# Side-chain changes in a minibinder against a Holliday junction resolvase

The starting design is a 76-residue minibinder that lays two helices against a Holliday junction resolvase from Coriobacteriia.

Target sequence, possibly a single domain: MEGKRNRGEVTAELSEKVWARLCRENALVASEVWVDDASRVDFVAYRPHRPRDRSSNHATAAELESGTFTFVEVKSCMDDFTSGHGRTFEGDENWLVCPLELADSLASKGMLPKGAAVYSPDARGALRKRYDTSEFRQVRVAPAIELIWAMLRRKSSCETGAGFPV

Starting binder: MSDREVYERLAEDLITIAEALKERYKQLKEESGGGDSPELDREFREAMKVISEMISSAGRRIEALEREERRRRRRR

Binder helix 1 runs from target F164, past target P48, to the target helix bearing I145 and W149. Helix 2 also covers target W149 and continues over target L152. Salt bridges link binder R24 to target E146 and binder E43 to target R153.

All structures and outcomes here are computed, with no binding measurements behind them. Each variant is compared with its parent, the best design up to that point. Residues belong to the binder unless marked as the target's.

## L21I

L21I, in helix 1, comes out far behind the parent in the prediction. Leucine rests against target I145 and W149, whereas isoleucine reaches only the tryptophan. Both are hydrophobic and equal in size, so shape probably matters here.

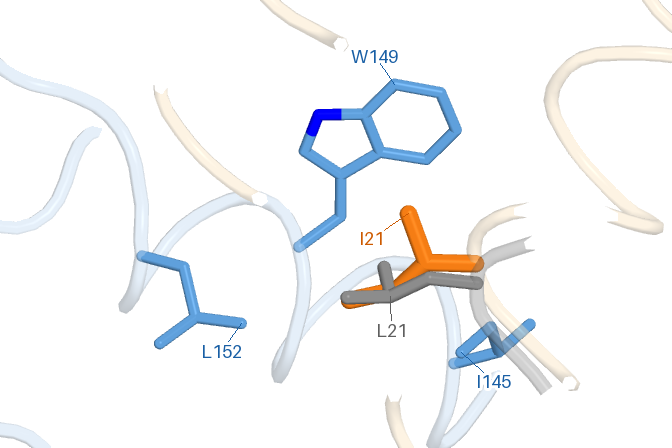
L21I beside target I145, W149 and L152, with the old side chain gray, the new one orange and target residues blue. In every panel, a dashed line is a polar contact in that particular model; the description keeps to bonds found in a majority of the models.

## L21A/R24S

The prediction puts L21A/R24S far behind. In the parent, both helix 1 residues touch target I145 and W149, and R24 pairs with target E146. The variant cannot be placed reliably; its short side chains plausibly leave this patch uncovered.

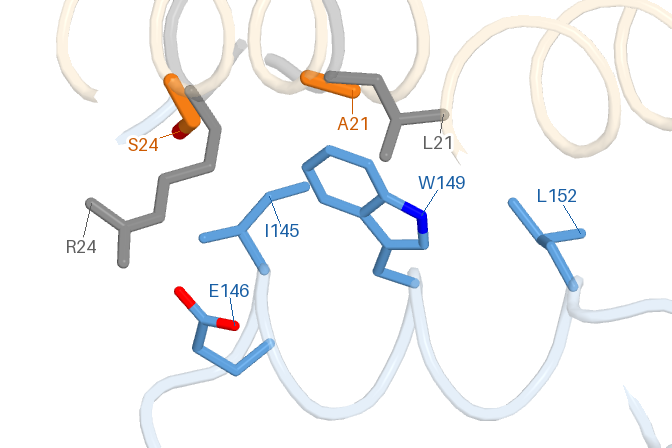
L21A/R24S laid onto the parent's pose, near target I145, E146, W149 and L152.

## L21Q/A47V

With L21Q/A47V, the design falls far behind. No dependable arrangement emerges to compare with the parent, where L21 meets target I145 and W149 and A47 meets target L152. Burying a polar amide at position 21 may be costly, although neither change is tested alone.

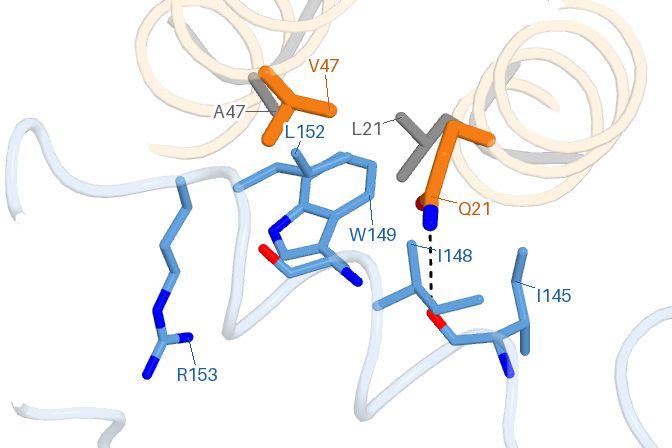
L21Q/A47V with target I145, W149, L152 and R153.

## V6L/D13I/L28W

V6L/D13I/L28W comes out ahead in the prediction and becomes the parent. Along helix 1, position 6 stays against target F164 and position 13 against target P48, while W28 loses leucine's contact with target W149 and finds no stable partner. Isoleucine plausibly suits the nonpolar proline ring better than aspartate does, but the gain belongs to the three changes together.

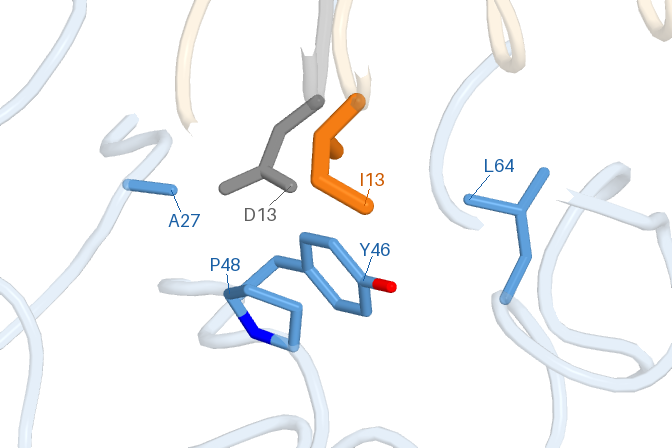
D13I among target A27, Y46, P48 and L64.

## I13K/A20V

I13K/A20V lands far behind the new parent. I13 had rested on target P48 and A20 on target I145, but the variant's placement is uncertain. Lysine may bring charge into a nonpolar contact, or valine may crowd a space that fits alanine.

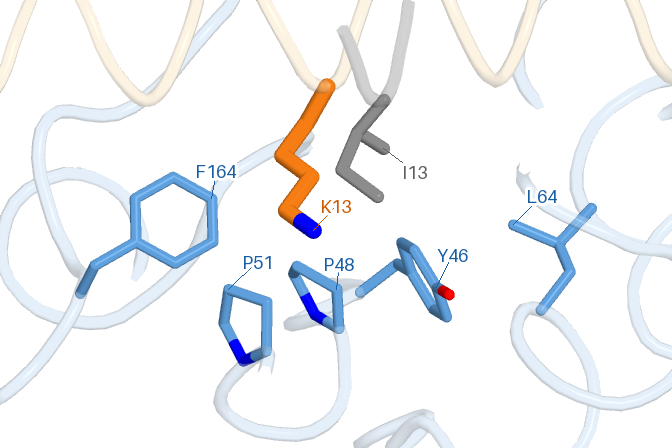
I13K near target Y46, P48, L64 and F164.

## R9E/F44Y

R9E/F44Y trails the parent in the prediction. On helix 1, arginine lies against target P51, whereas glutamate only grazes target R50. On helix 2, tyrosine keeps phenylalanine's contact with target W149. The charge reversal yields no salt bridge, and L10 loses target A27, which may contribute.

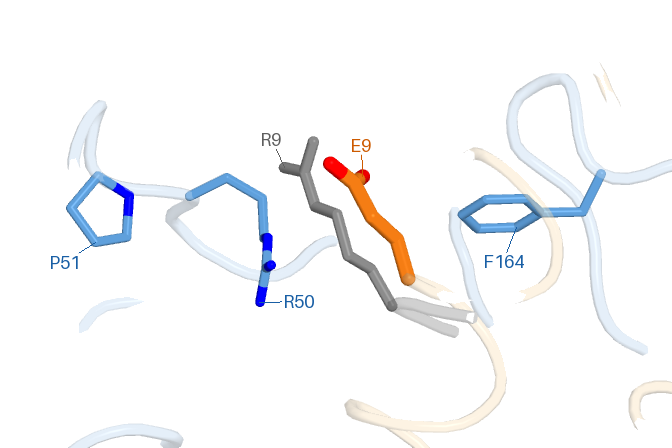
R9E with target R50, P51 and F164.

## L10R

L10R moves ahead in the prediction and is carried forward. Leucine on helix 1 touched target A27, T160 and F164. Arginine keeps the last of these and hydrogen-bonds to the backbone of target G161, while I13 gains target P165 and L14 gains target F164. A long aliphatic stem with a hydrogen-donating tip seems well suited to this target loop.

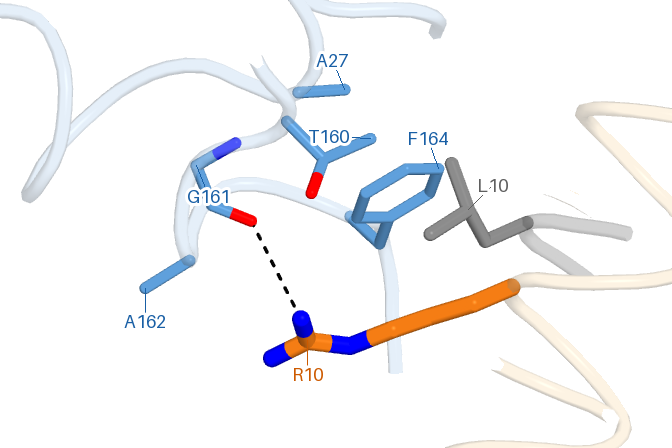
L10R beside target A27, T160, G161 and F164.

## A47V/V50N

The helix 2 pair A47V/V50N comes out ahead, and both changes join the parent. Alanine touched only target L152, while valine also reaches target W149 and R153. N50 keeps the old contact with target L152 and adds a hydrogen bond to its backbone. Fuller packing, the new bond or both may be responsible. The result also points to L21Q as the likelier liability in L21Q/A47V.

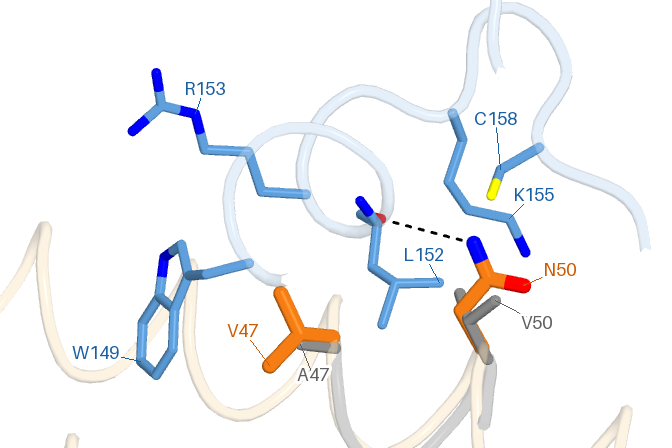
A47V/V50N against target W149, L152 and R153.

## E12Y/E43A

E12Y/E43A finishes about level with the parent and is not kept. E12 touched target H58, and tyrosine adds hydrogen bonds to the backbone of target N57, H58 and A59. Alanine gives up E43's hydrogen bond to target W149 and its salt bridge to target R153, which now pairs with E46. Gains and losses may cancel.

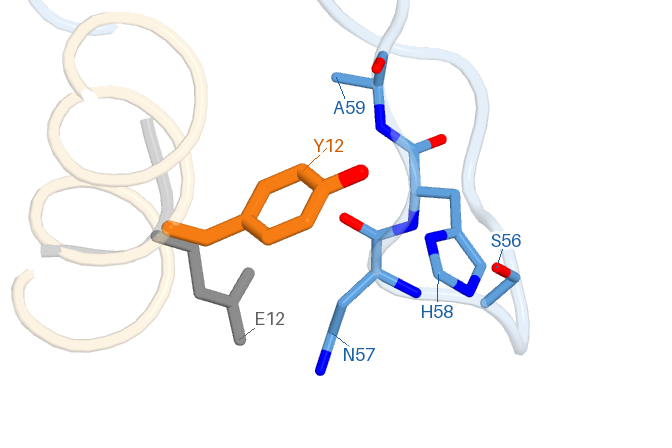
E12Y alongside target N57, H58 and A59.

## R24H/V47F

The prediction places R24H/V47F far behind. Histidine stays on target I145 but lacks arginine's salt bridge to target E146. Phenylalanine retains target L152 and R153 yet loses valine's contact with target W149. The missing charge pair, excess bulk at position 47 or both could explain the drop.

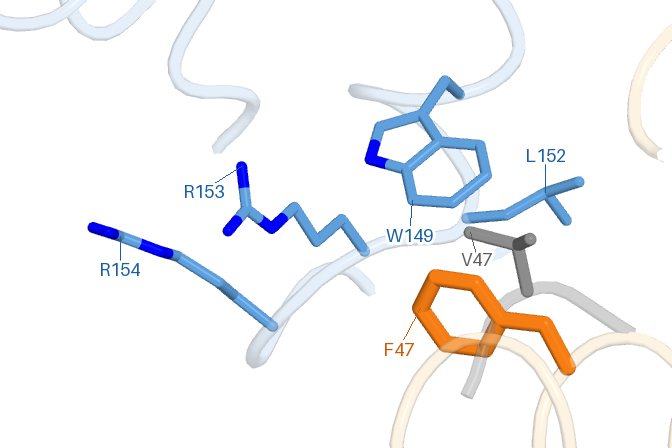
V47F with target W149, L152, R153 and R154.

## E12A/Y25F

E12A/Y25F comes out behind. On helix 1, alanine trades glutamate's contact with target H58 for a glancing one with target N57, and phenylalanine does not hold target W149 steadily as tyrosine did. I13 also loses target P48 and P165, so the cost may be spread along the helix.

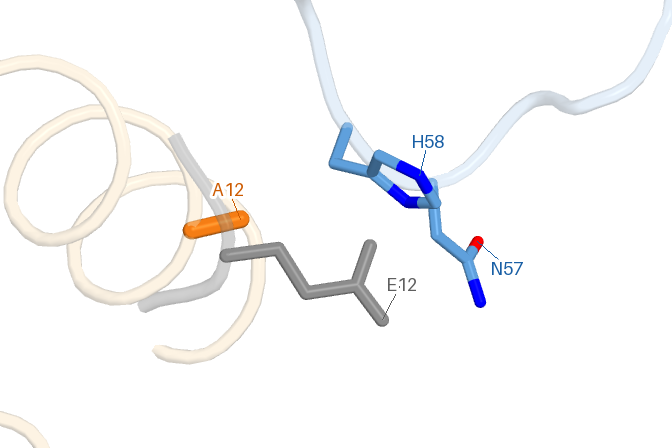
E12A near target N57 and H58.

## W28M/E43Q

W28M/E43Q leaves the prediction essentially unchanged, and the parent stands. W28 touches target E146 and W149 in this parent, and methionine keeps only the latter. Glutamine preserves the hydrogen bond to target W149 without the salt bridge to target R153. Neither that bridge nor the large ring at position 28 appears essential.

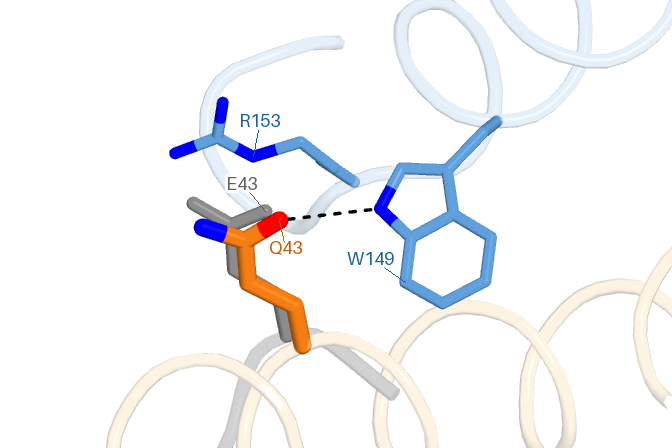
E43Q beside target W149 and R153.

## L6I/I13D

L6I/I13D drops far behind in the prediction. Position 6 leaves target V166. Aspartate keeps target P48 and forms a salt bridge with target R50, but gives up isoleucine's contacts with target F164 and P165. The binder shifts, and R10 loses its bond to target G161. The new charge pair apparently cannot make up for these losses.

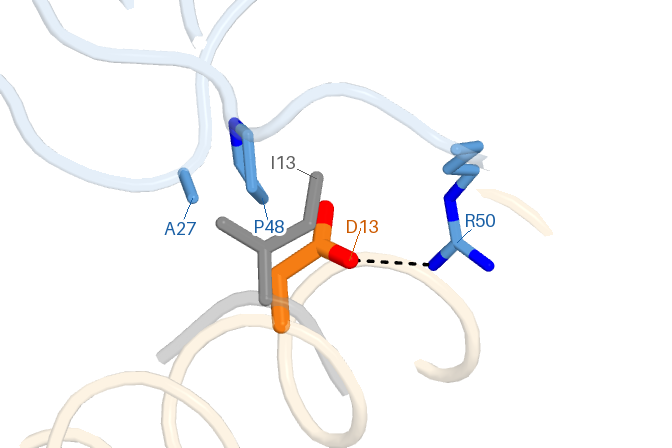
I13D with target A27, P48 and R50, the parent binder laid onto the new pose.

## L21M/N50T

With L21M/N50T, the design comes out behind. Methionine adds target I148 and L152 to leucine's contacts, while threonine only brushes target L152 and lacks asparagine's backbone hydrogen bond. The loss at position 50 may outweigh the wider reach at 21, or methionine may itself fit less well.

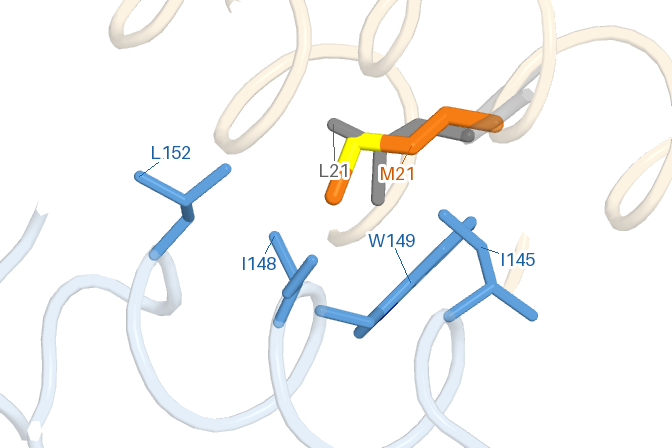
L21M among target I145, I148, W149 and L152.

## L6V/I13D/N50T

L6V/I13D/N50T ends up far behind. Valine scarcely reaches target V166, where leucine rested, and D13 again exchanges target F164 and P165 for target A27 and R50. The binder moves, breaking R10's bond to target G161. Threonine retains the backbone bond to target L152 this time. I13D, shared by both shifted variants, is the likeliest cause, though it is never isolated.

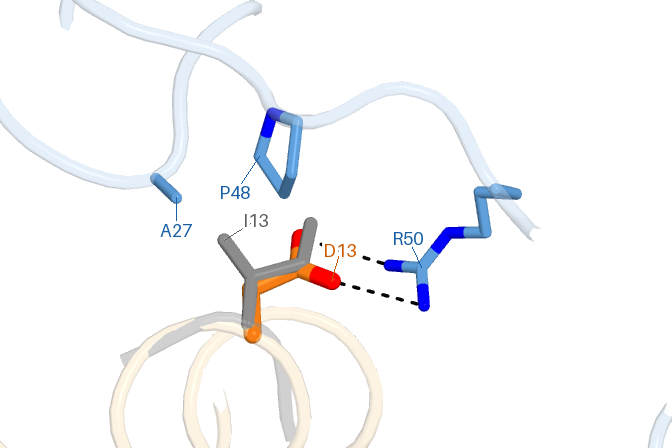
I13D near target A27, P48 and R50, with the parent binder superposed on the new pose.

## R10I/E12R/Y25N

The prediction sets R10I/E12R/Y25N behind the parent. Isoleucine touches target T160 and F164 but cannot reproduce arginine's bond to target G161. R12 loses glutamate's contact with target H58, while N25 stays against target W149. The missing backbone bond is a plausible contributor, consistent with L10R.

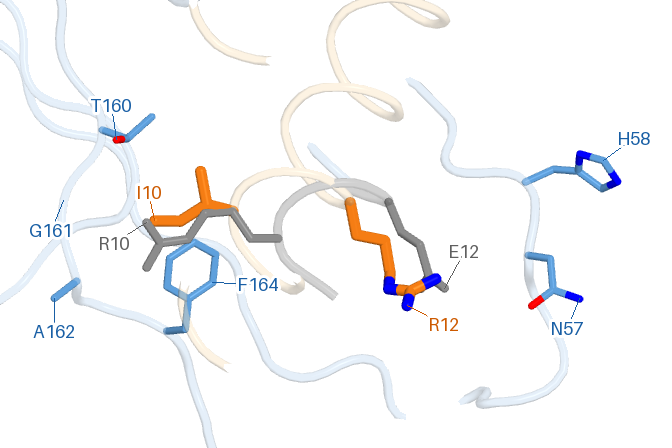
R10I/E12R with target H58, T160, G161 and F164.

## V6L/L10R/D13I/L28W/A47V/V50N

The best design overall carries V6L/L10R/D13I/L28W/A47V/V50N. It comes out far ahead of the starting design in the prediction, with a confidently modelled interface.

Final binder: MSDRELYERRAEILITIAEALKERYKQWKEESGGGDSPELDREFREVMKNISEMISSAGRRIEALEREERRRRRRR

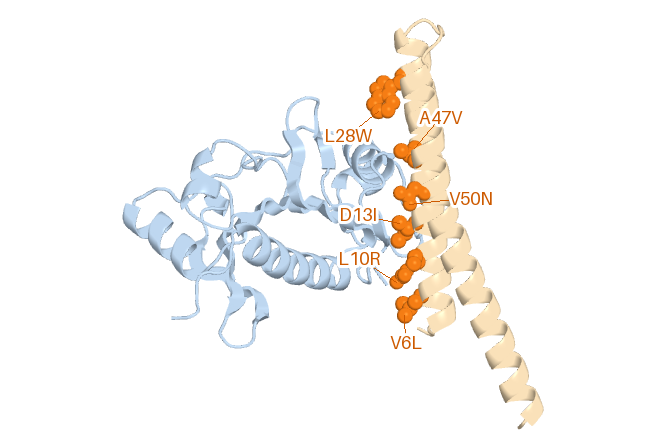
The final complex, with the target pale blue, the binder pale orange and side chains that differ from the start as orange spheres.

The predictions favor close nonpolar packing around target I145, W149 and L152, supplied by L21, Y25, L40, F44, V47, I51 and M54. Leucine is the preferred shape among those tried at position 21, and a compact valine appears to suit position 47. Polar partners border this patch: arginine at 24 pairs with target E146, and asparagine at 50 bonds to the backbone of target L152.

Along the target's loops, the predictions favor arginine at 10, reaching the backbone of target G161, and a hydrophobic residue at 13, against target P48, F164 and P165. Positions 28 and 43 seem more tolerant.

They disfavor isoleucine at 21 and, judging from combined changes, small or polar residues there, charge at 13, shorter replacements for R24 and an aromatic ring at 47. An extra salt bridge is not expected to strengthen binding if it displaces the contacts around it.